Q: The target is a STAS domain-containing protein from Bacillaceae.

Target sequence: ARRWNHLVNGSFDQLMTDFTEQFQKLMIARLSSQQELISELSCPVILIADTIGTLPLIGSIDTRRTRVILESVPENCVAKRITNLVIDLSGVPIVDTMVAQQLYMLSKTLFLLGIKTVFSGIRPDVAQTSIQLGLDFSEYQTYGSLEQALASMGVTCVIEEAKA

Starting minibinder: SSERKRRIEAIVARLVSVVESVMYDIAANNNDDDDDDDSSSRKKALKTLLEALIIALSVLKRLLPDEDSELIKILDSLLELVEAIAAAV

This is the structural model for those sequences.
Amino acid sequence: ARRWNHLVNGSFDQLMTDFTEQFQKLMIARLSSQQELISELSCPVILIADTIGTLPLIGSIDTRRTRVILESVPENCVAKRITNLVIDLSGVPIVDTMVAQQLYMLSKTLFLLGIKTVFSGIRPDVAQTSIQLGLDFSEYQTYGSLEQALASMGVTCVIEEAKA
Amino acid sequence: SSERKRRIEAIVARLVSVVESVMYDIAANNNDDDDDDDSSSRKKALKTLLEALIIALSVLKRLLPDEDSELIKILDSLLELVEAIAAAV
């Protein structure tokens, strides 16, 4: 702690001071924001049980769709009080470097918001691509199917309320 | 909305701790004149964390109603700090 304070007394101390002094300028600049009309690329988070949701990804994922996912999925999860999310990749035929990095970014963002994520339906070629890219999904639990992922969270095909 | 506010406040408190840890880690490693692969890998992980923090804070800000101006001010200040750190890395 003391060493940290010593090492950040330069530019980071200035940033901390600017943090408190510039706050009002940011509030004024943001008050003039314009209306946003676009939600056509929303990625629906589907609530399966109380606090448990799923994100079914289907089809090609490009840069624009990835951006929508990164912003709207976390917002929807927090708004719906989701604490556990299954990201289902069974409908995603190809994962390149950008898609893999963005899924990692999404999981990290969700973790910061208090939402545990698991992956389901990772195809063998997608898993191989992730390894070749040095992306370590070992931090995350993965399952062969959405049903298996949901079962790990206490959601089964027997219609009983999971204690989640 | 009171329950949502409390949930957001709890998340914010945790994110402040994360930001403090990031600043400490940067300070602890800033004196290394390292150019190896381990340093590059650590820098990439840090950039990812900072970007995720920006997204998470932006999400929380969008979920707050306009009348919660005090918490919005805190979130804007945190965003500015994290964005500045990310630019410096």

All structures and effects here come from a prediction model rather than measurement, and real binding may differ.

Q: What do p.Glu3Gln and p.Arg14Asp do in the binder's first helix?

A: Predicted affinity is much lower. Binder Glu3 forms a salt bridge with target Arg81, whereas neutral Gln3 offers a hydrogen bond and side-chain contact. Binder Arg14 hydrogen-bonds to the backbone of target Leu112, which Asp14 cannot sustain. The binder also shifts position. Either loss could matter, and the starting design remains the incumbent.

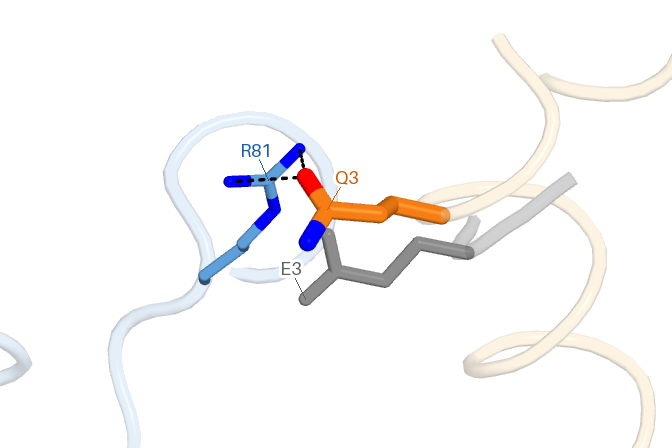
The p.Glu3Gln substitution beside target Arg81, with the old side chain gray, the new one orange and target residues blue. Dashes in these pictures mark polar contacts in a single prediction; the text goes by what most predictions agree on, which may be fewer bonds.

Q: What about p.Arg14Ala with p.Leu53Tyr, in the second helix?

A: This mutant's predicted affinity is far lower, and it has no reliable placement. Both original residues meet target Leu112. Alanine has no side-chain donor for the backbone hydrogen bond, and tyrosine may be too bulky for the leucine's place.

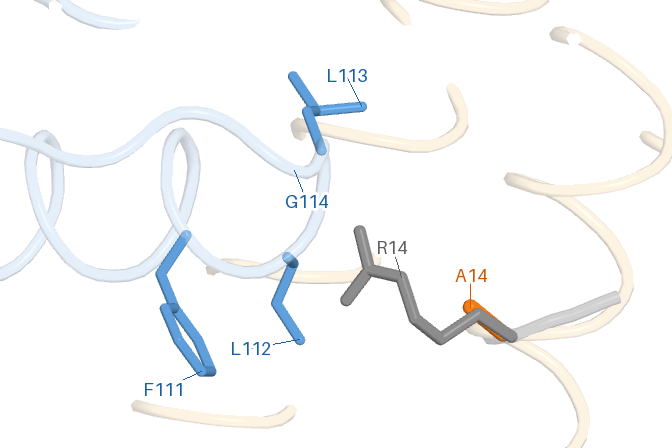
The p.Arg14Ala substitution, overlaid on the incumbent's pose, near target Phe111, Leu112, Leu113 and Gly114.

Q: And p.Arg14Lys with p.Asp76Ala, in the third helix?

A: Predicted affinity falls sharply, leaving the binding position uncertain. Lysine keeps the charge, but may lack the reach and geometry that let arginine bond to target Leu112's backbone. Binder Asp76 has no consistent target contact, though its replacement could also contribute.

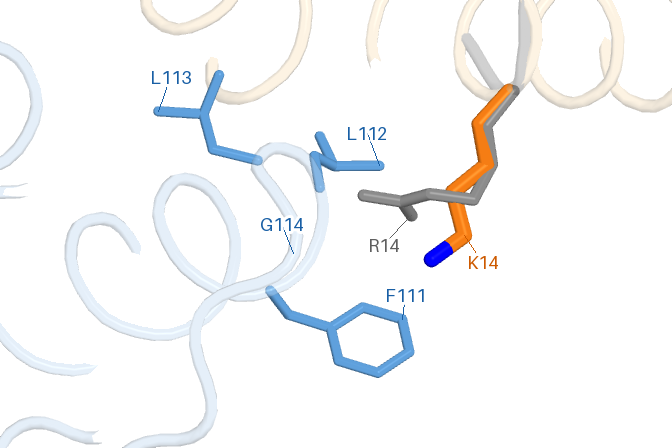
The p.Arg14Lys substitution, superimposed on the incumbent's pose, with target Phe111, Leu112, Leu113 and Gly114.

Q: How does p.Glu3Ile fare with the third-helix substitution p.Glu80Gln?

A: Predicted affinity is lower. Binder Ile3 only grazes target Arg81, and the lost salt bridge is the likely cost. Binder position 80 stays off the interface. Binder Arg7 gains a hydrogen bond to target Ile82's backbone and escapes the nearby positive charge of Arg81, apparently without compensating.

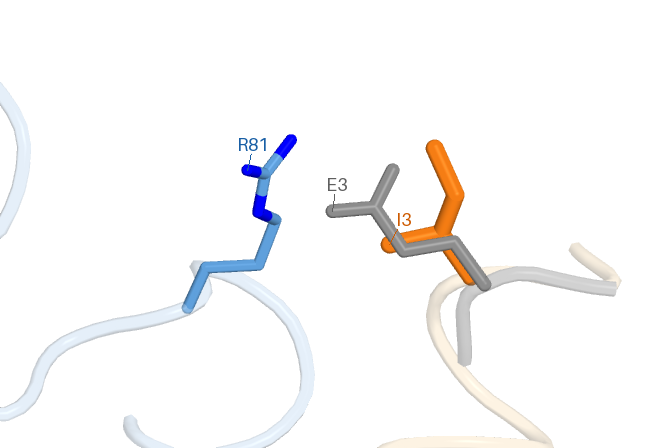
The p.Glu3Ile substitution next to target Arg81.

Q: What follows from p.Glu20Phe and p.Glu51Pro?

A: A much lower predicted affinity, with no dependable model of the complex. Binder Glu20, in the first helix, makes no lasting target contact, while Glu51 rests against target Met105. Proline lacks the backbone hydrogen a helix needs, so it may distort the second helix, although the phenylalanine cannot be ruled out.

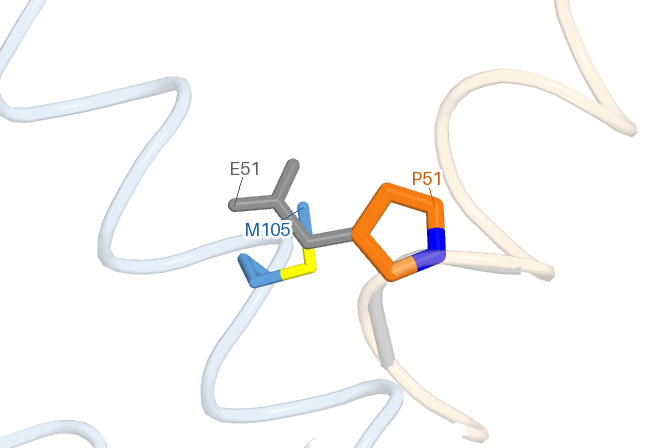
The p.Glu51Pro substitution beside target Met105.

Q: Suppose the second helix takes p.Thr48Asp and p.Val59Ala?

A: Predicted affinity is about unchanged. Binder Thr48 touches target Tyr104 and Met105, and Asp48 retains only Met105. Binder Ala59, though smaller than valine, still meets target Pro74 and Glu75. These positions seem to allow some latitude, but the incumbent stays.

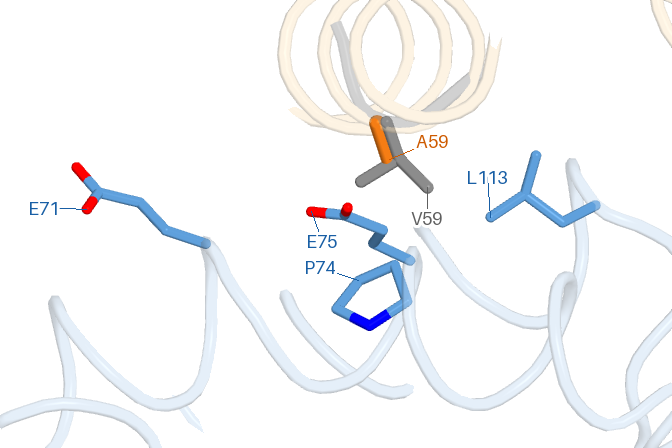
The p.Val59Ala substitution with target Glu71, Pro74, Glu75 and Leu113.

Q: What happens with p.Leu60Gln and p.Ile72Tyr?

A: The mutant is far lower in predicted affinity and cannot be placed with confidence. Binder Leu60, in the second helix, lies against target Leu113, a hydrophobic partner that polar glutamine probably suits poorly. Binder Ile72, in the third helix, has no regular target contact, but a large ring there might disturb the fold.

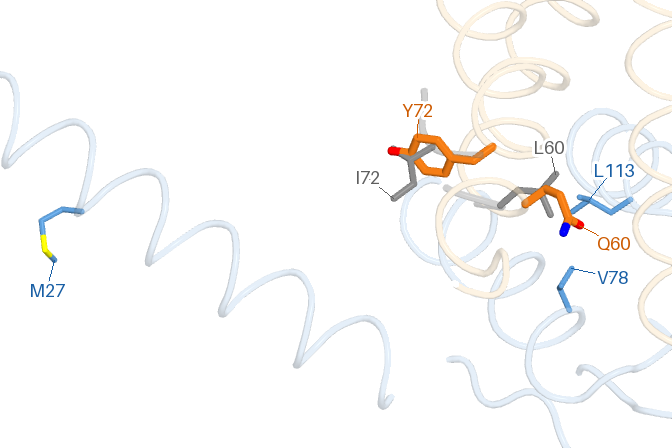
The p.Leu60Gln and p.Ile72Tyr substitutions with target Met27, Val78 and Leu113.

Q: How about p.Arg7Lys and p.Arg14Tyr, both in the first helix?

A: Predicted affinity is much lower, and no trustworthy arrangement emerges. Binder Arg7 lies along target Arg81 and hydrogen-bonds to the backbone of target Val78, much as binder Arg14 does with target Leu112. Arginine's long chain and multiple donors suit exposed backbone carbonyls, and these replacements may not reproduce that fit.

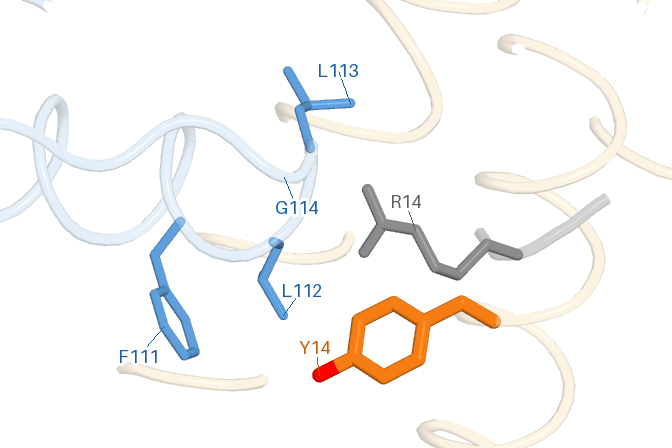
The p.Arg14Tyr substitution near target Phe111, Leu112, Leu113 and Gly114.

Q: What do p.Glu20Ile and p.Asp76Leu do?

A: They leave predicted affinity far lower, with the placement in doubt. Neither original residue consistently touches the target, so the contacts do not explain this. Exchanging two acids for hydrophobic side chains might alter how the binder folds or which face it presents.

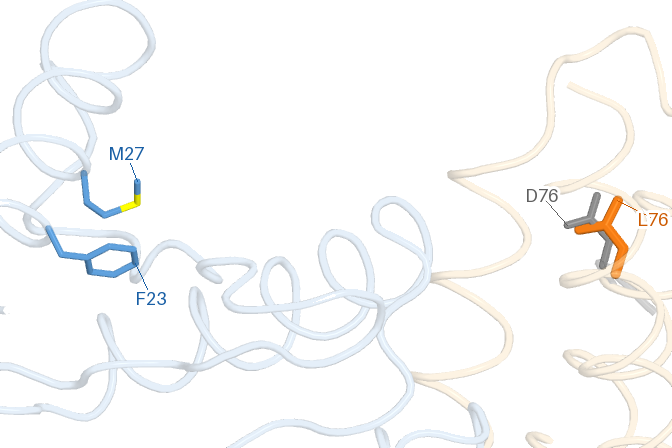
The p.Asp76Leu substitution with target Phe23 and Met27.

Q: And p.Glu3Asp with p.Asp66Pro, in the loop after the second helix?

A: Predicted affinity is higher, and this mutant becomes the incumbent. Binder Asp3 keeps the salt bridge to target Arg81 on a shorter side chain, while position 66 stays clear of the target. Proline may stiffen the loop, but the two effects cannot be separated.

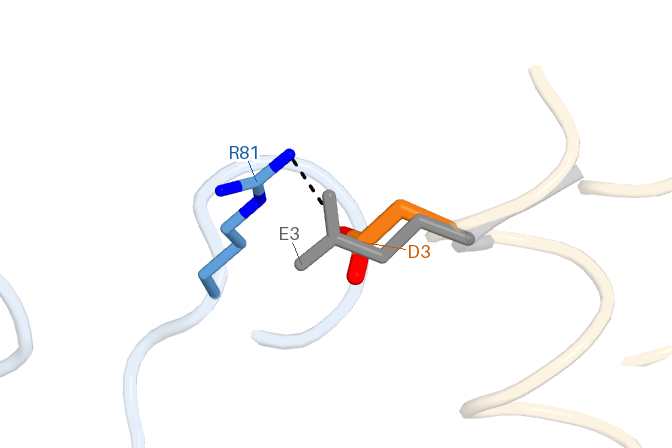
The p.Glu3Asp substitution beside target Arg81.

Q: What comes of p.Arg7His and p.Leu15Phe in the first helix?

A: Predicted affinity drops far below the incumbent's, and the docking is unreliable. Histidine is probably too short for Arg7's hydrogen bond to target Val78. Binder Leu15 sits against target Leu112, where a rigid aromatic ring may crowd its neighbours.

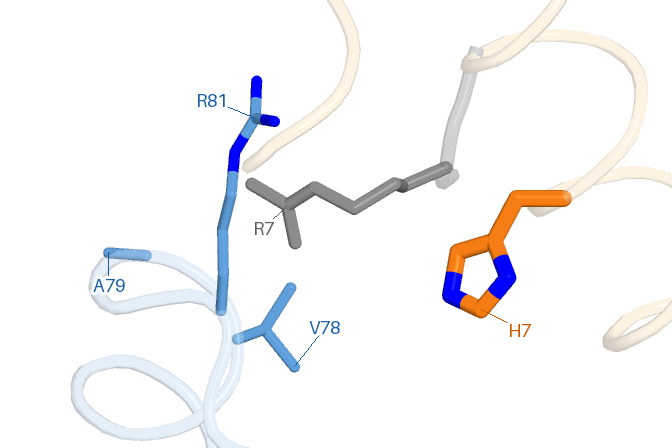
The p.Arg7His substitution with target Val78, Ala79 and Arg81.

Q: What about p.Ser17Gly and p.Asn29Val, also in that helix?

A: The pair gives a higher predicted affinity and carries forward in the new incumbent. Neither position holds a contact with the target before or after, so the interface offers no explanation. Glycine usually destabilizes helices, which makes a general lesson hard to draw.

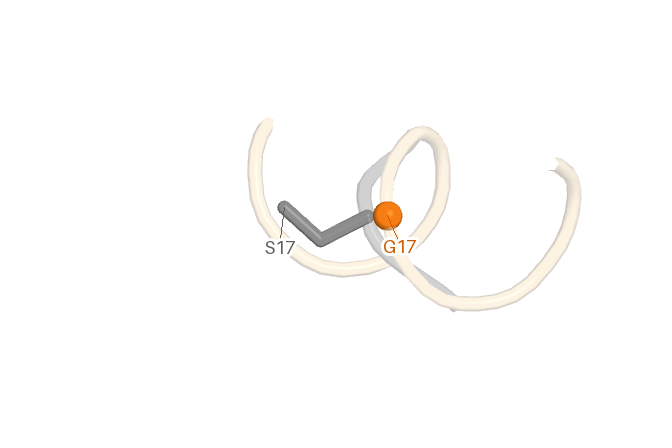
The p.Ser17Gly substitution, with no target residue near enough to draw.

Q: How do p.Arg7Ile and p.Leu53Glu compare?

A: Predicted affinity is much lower. Binder Ile7 still touches target Arg81 but cannot hydrogen-bond to target Val78. Binder Glu53 only brushes target Leu112, putting a charge where leucine supplies hydrophobic contact. Both losses plausibly count, despite a new hydrogen bond from binder Arg14 to target Phe111's backbone.

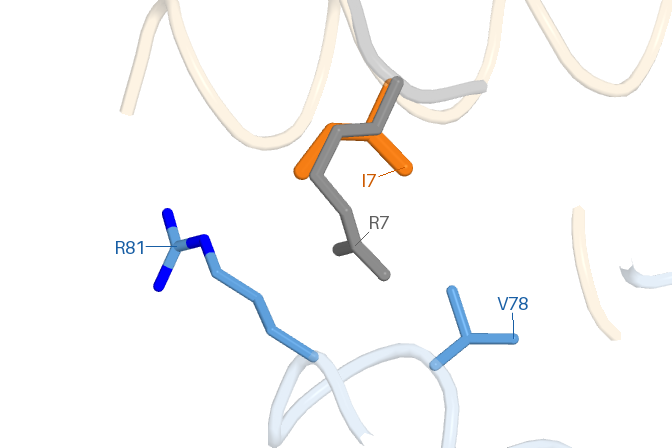
The p.Arg7Ile substitution near target Val78 and Arg81.

Q: What is the effect of p.Leu60Ile and p.Arg62Lys in the second helix?

A: Far lower predicted affinity, conservative as both substitutions are. Binder Lys62 preserves the salt bridge with target Glu75 but loses arginine's hydrogen bond to target Glu71's backbone. Binder Ile60 still meets target Leu113, though its different branching may fit less well. Binder Arg14 again gains the bond to target Phe111, evidently too little to compensate.

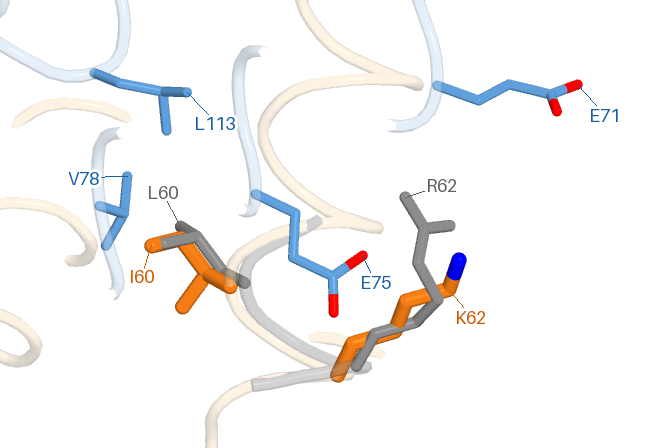
The p.Arg62Lys and p.Leu60Ile substitutions with target Glu71, Glu75, Val78 and Leu113.

Q: And p.Ser69Thr with p.Ile85Asn, in the third helix?

A: Predicted affinity is higher, making this the incumbent. Neither the old nor the new residues engage the target consistently. Any benefit is presumably indirect, perhaps through the binder's own structure, and cannot be assigned to either substitution.

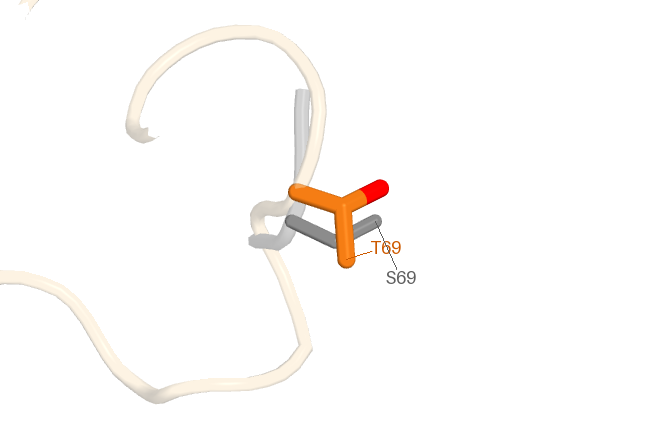
The p.Ser69Thr substitution, with no target residue within drawing range.

Q: Which design is best overall?

A: That incumbent, with a confidently modelled interface and much higher predicted affinity than the start. It carries p.Glu3Asp, p.Ser17Gly, p.Asn29Val, p.Asp66Pro, p.Ser69Thr and p.Ile85Asn. Only the first involves a contact residue, so the original interface largely survives. In the model, binder Arg4 also touches target Ala79 and binder Ala56 reaches target Leu112, while binder Val18 no longer does.

Final sequence: SSDRKRRIEAIVARLVGVVESVMYDIAAVNNDDDDDDDSSSRKKALKTLLEALIIALSVLKRLLPPEDTELIKILDSLLELVEANAAAV

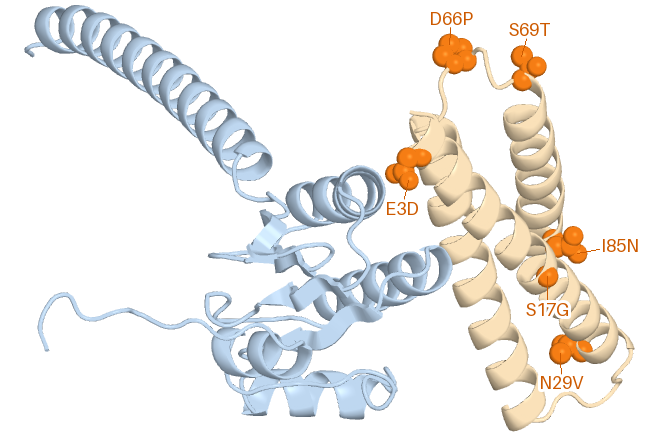
The whole final complex, with the target pale blue, the binder pale orange and side chains that differ from the start as orange spheres.

Q: What does this target want from a binder?

A: The predictions favor a hydrophobic centre bordered by well-placed polar contacts. Binder Ile11, Leu15, Leu49, Leu53, Ala56 and Leu60 cover target Leu112 and Leu113 with aliphatic side chains. Binder Ala52, Ile55 and Leu63 extend the contact to target Lys108, Met105, Thr109, Glu75 and Val78. Binder positions 48 and 59 appear more forgiving.

Around that centre, the predictions favor an acid at binder position 3 for target Arg81, and arginines at 7, 14 and 62 for the backbones of target Val78, Leu112 and Glu71, with Arg62 also pairing with target Glu75.

Because every substitution comes paired, individual lessons remain inferences. The pattern argues against replacing those arginines, even with lysine, against polar, aromatic or differently branched residues in place of the central leucines, and against proline within the second helix. Positions away from the interface can offer predicted gains, but mutants with hydrophobic replacements at binder Glu20 or Asp76 are all predicted to bind far more weakly.